Substitutions in a nanobody directed at the sulfur relay protein DsrH

The target is the sulfur relay protein DsrH from Marinobacter.

Target sequence: MTSTQPATPTLHILNKPPGHPRFESCLQAIQDGDQLVLTENAALALADCSVTLPDACKAMKADVDARALNEQTRTGTIDYAELVRLTAKHSRIISW

Starting nanobody (VHH), numbered sequentially along the chain: QWQLVESGGGLVQAGGSLRLSCTASGFLDGADNAAWYRQTAGNEREWVAFIEFDGSTYYAKSVKGRFTISRDNAKNTVYLQMNSLKPEDTAVYYCATTEEGDPPGLIAHWGQGTPVTVSS

The predicted pose of the binder on its target:
Amino acid sequence: MTSTQPATPTLHILNKPPGHPRFESCLQAIQDGDQLVLTENAALALADCSVTLPDACKAMKADVDARALNEQTRTGTIDYAELVRLTAKHSRIISW
Amino acid sequence: QWQLVESGGGLVQAGGSLRLSCTASGFLDGADNAAWYRQTAGNEREWVAFIEFDGSTYYAKSVKGRFTISRDNAKNTVYLQMNSLKPEDTAVYYCATTEEGDPPGLIAHWGQGTPVTVSS
């Protein structure tokens, strides 16, 4: 896939844990310029060394904290206000 | 005072089974989530299994179908049943729980770890 994709990058919001079919489908669907946000049990990916995460990936801080993942964070965390700003920046949003 | 104590680790042959326990010395609220993690020397701690307060369970790909997390709130205990063990399961296993703090915010509790060695 080339970097000439249309100018409508996608925000992917993923709440499925590693090993779920939708988790893998989400990662396969991500294209250059897309943003991934890990929510709920998707945050467990931060402690799964078999998972390769895209560079533009954030995790919800509340979900990281709820899973005791503060020490194993591979990405930055965001709060709800930051998530709202991300949704406002994207015209296409997929919840997995 | 609040403590988590893991037990049940040890030496086992490949293909064998172990049951890990994680017991809280205080009250383990049914609203708390619980997890098992593991760590080998020189590596970051990795997720193994997670159980939500409602009983929903989730497993890392490498252990799904072989390990089972469960909890017994009456005994303040979280379990990890490990079947069909492989040498790559060799690690120190840690239990973790989280609770809502005062002021609001989640507080994580960790055990000391219980070593598991799986020999080929």

All structures here are computed, and each statement about binding derives from those models rather than from measurement.

Round 1 changes binder glutamate 52 to aspartate in CDR2 and glycine 101 to arginine in CDR3. Glu52 hydrogen-bonds to target Asn41, while Gly101 has no steady contact. Predicted affinity decreases, and the starting sequence remains the working design. The variant cannot be placed reliably on the target, and the effects of the two substitutions cannot be separated here.

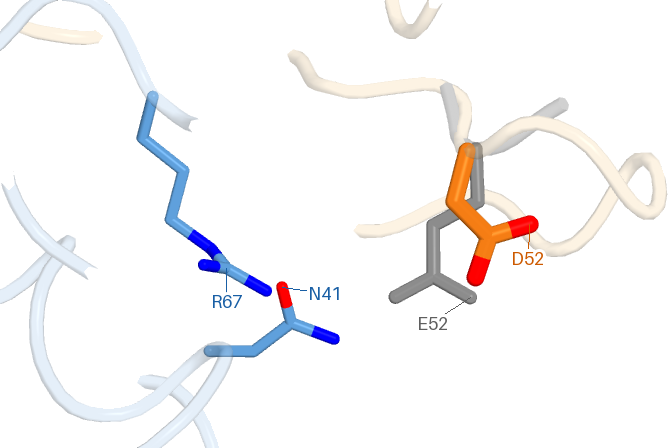
Glutamate 52 to aspartate, overlaid on the earlier pose near target Asn41 and Arg67, with the old side chain gray, the new one orange and target residues blue. In every panel, a dashed line is a polar contact in that particular model; only those that persist from model to model count as bonds in the text.

Round 2 changes glutamate 52 to aspartate alone, again altering the hydrogen-bond partner of target Asn41. The variant is predicted to bind more weakly and is set aside. Its pose is uncertain. Aspartate keeps the charge but is one methylene shorter, so it may fall short of the asparagine.

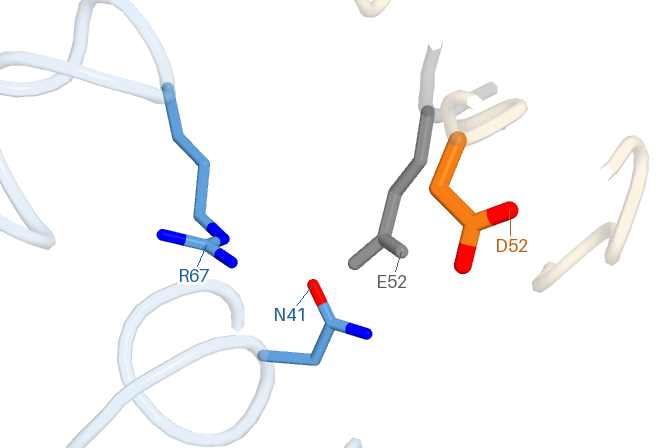
Glutamate 52 to aspartate, with target Asn41 and Arg67.

Round 3 changes tyrosine 58 to arginine in CDR2. The tyrosine lies against target Pro17, in a loop, and Asn41, in a helix, and hydrogen-bonds to the latter. This substitution is expected to hurt and is dropped. No dependable pose emerges; a flexible, positively charged chain may suit this patch less well than the ring.

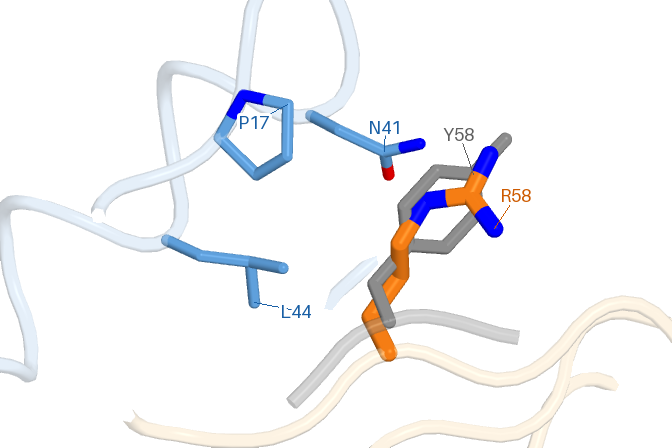
Tyrosine 58 to arginine, with target Pro17, Asn41 and Leu44.

Round 4 combines phenylalanine 50 to glutamine in CDR2 with leucine 106 to valine in CDR3. Phe50 rests against target Asn41, Leu44 and Arg67, and Leu106 against target Asp65 and Ala66. Predicted binding is essentially unchanged, and the working design stays as it is. Gln50 only grazes Asn41 and Leu44, Val106 retains Ala66, and binder Lys64 gains a hydrogen bond to the backbone of target Gly19. That bond may offset the lost packing.

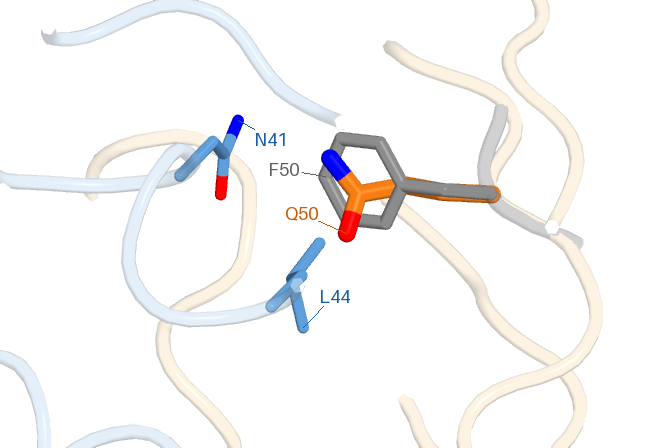
Phenylalanine 50 to glutamine near target Asn41 and Leu44, with the old binder overlaid on the new pose.

Round 5 changes tyrosine 58 to leucine, replacing the ring that contacts target Pro17 and Asn41. Predicted affinity increases, and this variant becomes the working design. Leu58 touches the same residues without hydrogen-bonding to Asn41. That bond therefore seems dispensable, and a smaller aliphatic group may fit more comfortably against the proline.

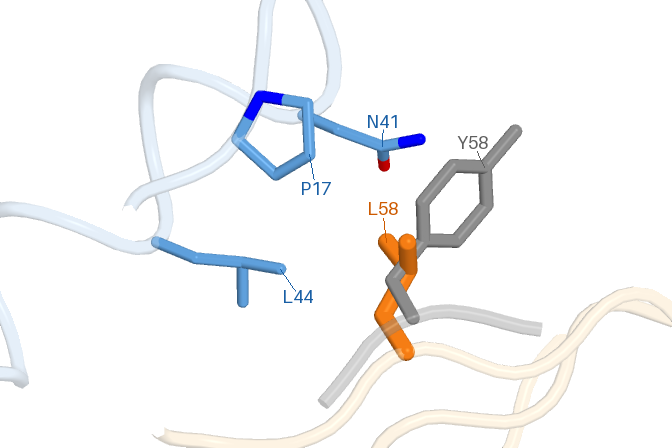
Tyrosine 58 to leucine, with target Pro17, Asn41 and Leu44.

Round 6 makes two CDR3 substitutions, threonine 98 to proline and leucine 106 to glutamine. Thr98 hydrogen-bonds to the backbone of target Ala66 and sits against Ala66 and Ala68, while Leu106 contacts target Asp65 and Ala66. The variant is expected to be a weaker binder and is not kept. Its placement is unresolved. Proline lacks a hydroxyl and constrains the backbone, and glutamine makes a nonpolar contact polar, so either could be responsible.

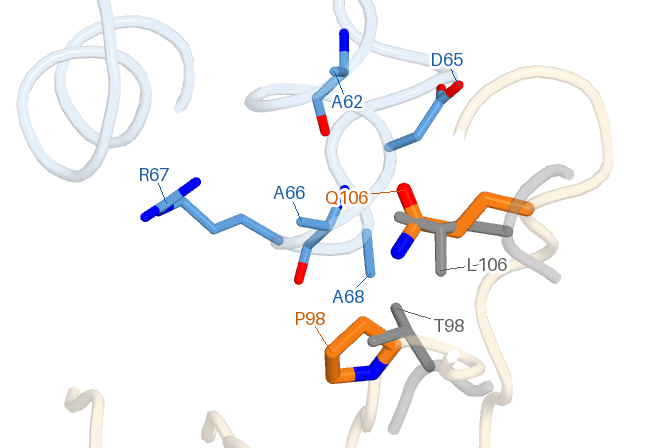
Threonine 98 to proline and leucine 106 to glutamine, with target Ala62 and Asp65 through Ala68.

Round 7 changes leucine 58 to glutamate at the contact with target Pro17 and Asn41. Predicted affinity stays about the same, so leucine is retained. Glu58 preserves the packing and hydrogen-bonds to Asn41, while binder Glu52 loses its bond to that residue. The glutamate methylenes probably stand in for leucine, with one polar contact traded for another.

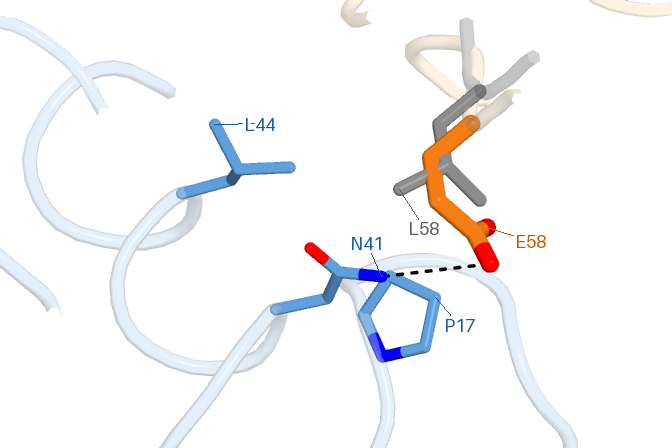
Leucine 58 to glutamate, with target Pro17, Asn41 and Leu44.

Round 8 changes leucine 58 to aspartate, again where the leucine meets target Pro17 and Asn41. The variant is predicted to bind far more weakly and is discarded. It has no well-defined pose. Since glutamate is tolerated, charge alone is an unlikely cause; the shorter aspartate probably puts its carboxylate where the other side chains offer nonpolar surface.

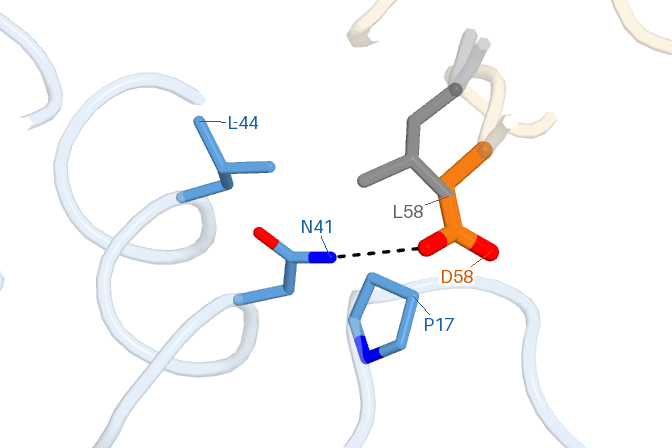
Leucine 58 to aspartate, with target Pro17, Asn41 and Leu44.

Round 9 changes phenylalanine 50 to glutamate. In the working design the ring lies against target Leu44 and Arg67. Predicted binding is greatly reduced, and Phe50 stays. The modelled arrangement is too uncertain to show whether glutamate pairs with the arginine. Given that neutral glutamine is tolerated in round 4, albeit with a second substitution, the likely cost is burying a charge beside Leu44.

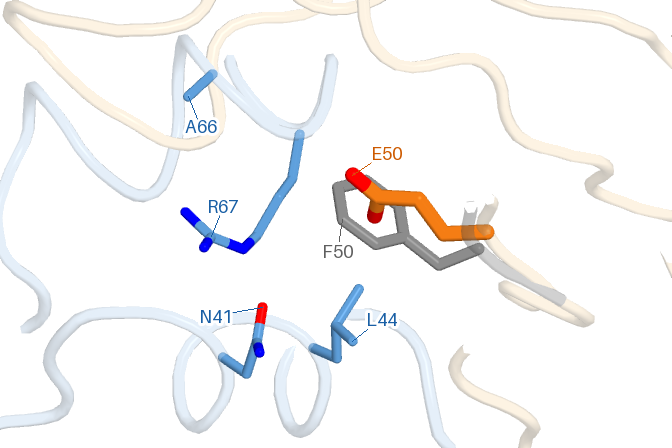
Phenylalanine 50 to glutamate, overlaid on the earlier pose, with target Asn41, Leu44, Ala66 and Arg67.

Round 10 pairs leucine 58 to phenylalanine with threonine 98 to asparagine. Leu58 touches target Pro17 and Asn41, and Thr98 touches target Ala66 and Ala68, bonding to the Ala66 backbone. Predicted affinity decreases sharply, and neither substitution is kept. No reliable contacts can be assigned. Asparagine may not reproduce the geometry of the threonine hydroxyl, but a contribution from phenylalanine cannot be excluded.

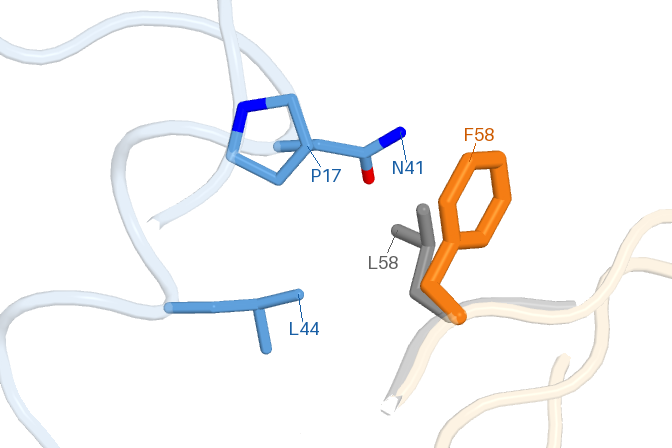
Leucine 58 to phenylalanine, overlaid on the earlier pose, with target Pro17, Asn41 and Leu44.

Round 11 changes only threonine 98 to tyrosine, at the contact with target Ala66 and Ala68, where a helix gives way to a loop. The variant is expected to be a much weaker binder and is rejected. It finds no convincing placement, plausibly because a large ring cannot fit so close to the target backbone.

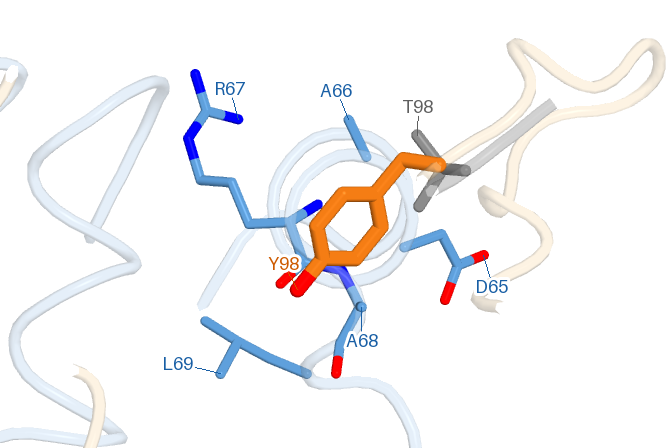
Threonine 98 to tyrosine, overlaid on the earlier pose, with target Asp65 through Leu69.

Round 12 changes threonine 98 to serine, removing a methyl group from the residue that bonds to target Ala66 and touches Ala68. Predicted binding is reduced, and threonine stays. The pose is again uncertain. A hydroxyl alone appears insufficient; the methyl may pack against the alanines or hold the hydroxyl in position.

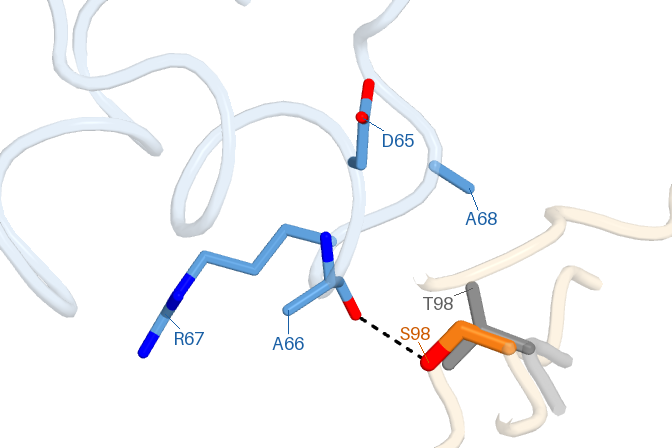
Threonine 98 to serine, with target Asp65 through Ala68.

Round 13 combines threonine 98 to arginine with alanine 108 to serine, also in CDR3. Both original residues contact target Ala68, and Thr98 also engages Ala66. The pair is expected to hurt considerably and is not carried forward. The complex cannot be modelled with confidence. Crowding by arginine would agree with the tyrosine result, although the serine is not tested separately.

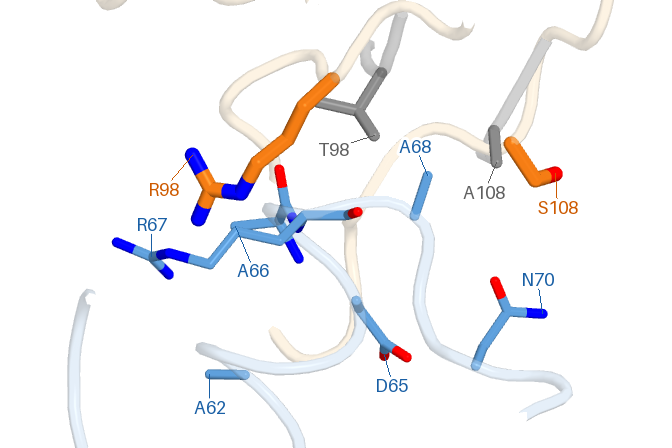
Threonine 98 to arginine and alanine 108 to serine, overlaid on the earlier pose, with target residues including Ala66, Ala68 and Asn70.

Round 14 changes leucine 106 to tyrosine. The leucine rests on Asp65 and Ala66 in a target helix. The variant is predicted to bind more tightly and becomes the working design, now carrying Leu58 and Tyr106. Tyrosine contacts the same residues, so new partners do not explain the gain; its broad ring may cover the helix surface more fully.

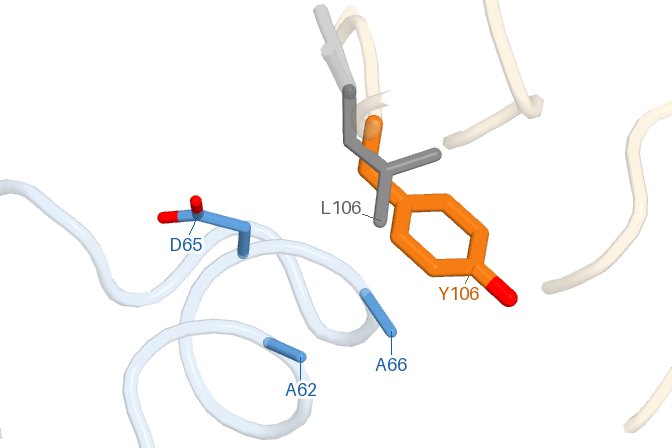
Leucine 106 to tyrosine, with target Ala62, Asp65 and Ala66.

Round 15 changes phenylalanine 50 to tryptophan. At this stage Phe50 leans on target Arg67. Predicted affinity decreases steeply, and phenylalanine is retained. No trustworthy pose is obtained. The site probably lacks room for the larger indole, even though aromatic character is preserved.

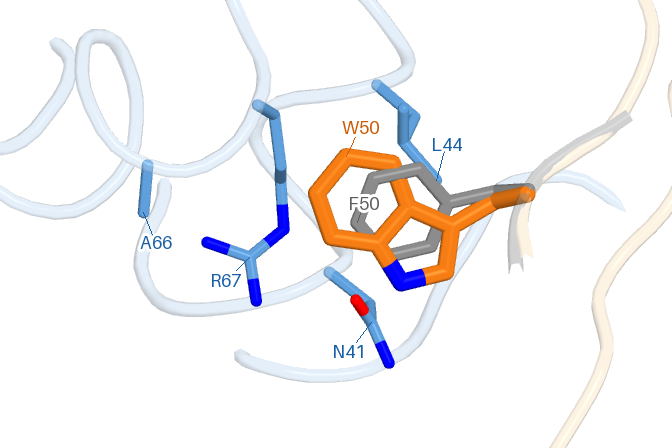
Phenylalanine 50 to tryptophan, overlaid on the earlier pose, with target Asn41, Leu44, Ala66 and Arg67.

Round 16 changes tyrosine 106 to lysine, replacing the ring over target Asp65 and Ala66. The result is expected to be a weaker binder, so Tyr106 stays. Lysine touches the same residues but shows no salt bridge to Asp65. This suggests that packing surface matters more here than a complementary charge.

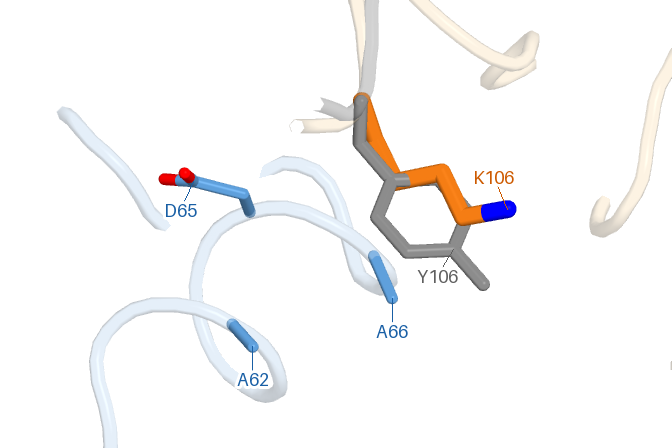
Tyrosine 106 to lysine, with target Ala62, Asp65 and Ala66.

Round 17 changes glutamate 52 to aspartate and leucine 58 to tyrosine. Glu52 hydrogen-bonds to target Asn41, and Leu58 contacts target Pro17 and Asn41. Predicted binding is reduced, leaving the working design in place. Asp52 makes no steady contact, Tyr58 keeps the packing and bonds to Asn41, and binder Trp47 gains contact with target Pro18. Each substitution runs in a direction disfavored earlier, in rounds 2 and 5, so both may contribute.

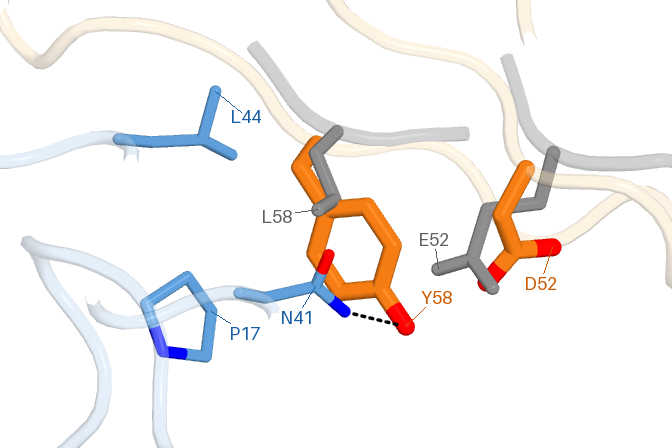
Leucine 58 to tyrosine and glutamate 52 to aspartate, with target Pro17, Asn41 and Leu44.

Round 18 combines leucine 28 to threonine in CDR1 with leucine 58 to glutamate. Leu28 has no persistent target contact, while Leu58 lies against target Pro17 and Asn41. Predicted binding is improved, and both substitutions enter the working design. Thr28 likewise makes no steady contact, and Glu58 keeps the packing, this time without a hydrogen bond. The contacts do not explain the gain. Glutamate alone makes little difference in round 7, but that design lacks Tyr106, so neither substitution can be given the credit.

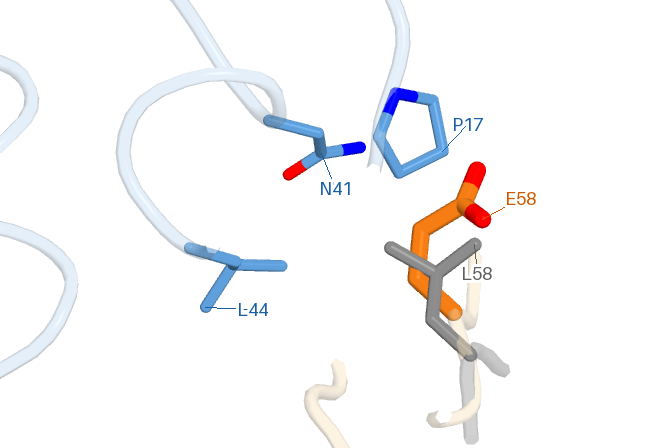
Leucine 58 to glutamate, with target Pro17, Asn41 and Leu44.

Round 19 changes alanine 31 to asparagine, at a CDR1 position with no consistent target contact. The variant is predicted to bind more weakly and is not adopted. Asn31 also makes no steady contact, while binder Glu52 gains a salt bridge with target Arg67. These contacts do not account for the loss, which might reflect an altered loop shape.

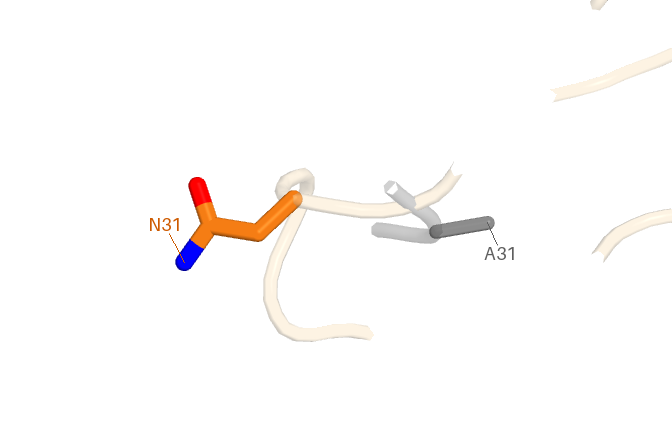
Alanine 31 to asparagine, with the old binder overlaid on the new pose and no target residue near enough to draw.

The best design overall is the working design from round 18: QWQLVESGGGLVQAGGSLRLSCTASGFTDGADNAAWYRQTAGNEREWVAFIEFDGSTEYAKSVKGRFTISRDNAKNTVYLQMNSLKPEDTAVYYCATTEEGDPPGYIAHWGQGTPVTVSS

It differs from the start by leucine 28 to threonine, tyrosine 58 to glutamate and leucine 106 to tyrosine. It is expected to be a much stronger binder than the starting nanobody, although its interface is modelled with only moderate confidence.

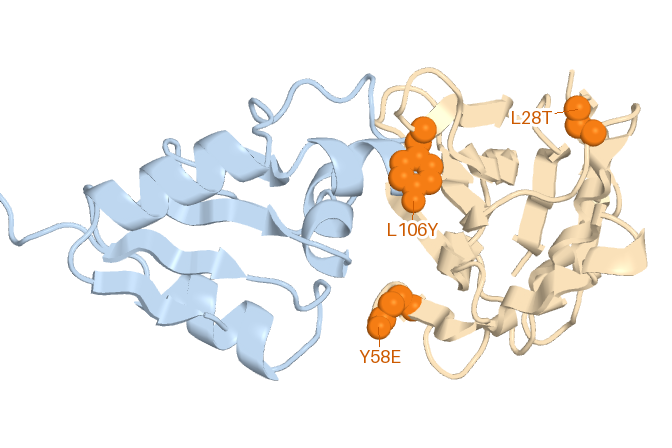
The whole final complex, with the target pale blue, the binder pale orange and side chains that differ from the start as orange spheres.

The predictions favor a binder that fits closely around target Asp65 through Leu69. Binder Asn33 and Thr98 hydrogen-bond to the backbone of target Ala66, binder Tyr37 bonds to that of Arg67, and binder Ala108 and Trp110 rest on Ala68. Binder Trp47 extends the interface across target Leu44, Ala47 and Asp48, with a backbone hydrogen bond to Ala47. Of these binder residues only Thr98 is varied alone, and the site appears to need its small, branched, hydroxyl-bearing side chain, since every variant replacing it is predicted to bind more weakly.

Elsewhere on the binder, the predictions favor tyrosine at 106 over leucine or lysine, and leucine or glutamate at 58, where aliphatic surface can meet target Pro17 and Asn41. Phenylalanine suits position 50, though glutamine may be tolerated. Glutamate is preferred to aspartate at 52, even though its bond to target Asn41 is absent from the final model. Thr28 is supported only together with Glu58. The substitutions to avoid, on these predictions, are any replacement of Thr98, especially a bulky one, glutamate or tryptophan at 50, aspartate or arginine at 58, and asparagine at 31. An added hydrogen bond or salt bridge does not by itself ensure higher predicted affinity, and side-chain size and fit appear to be the better guides.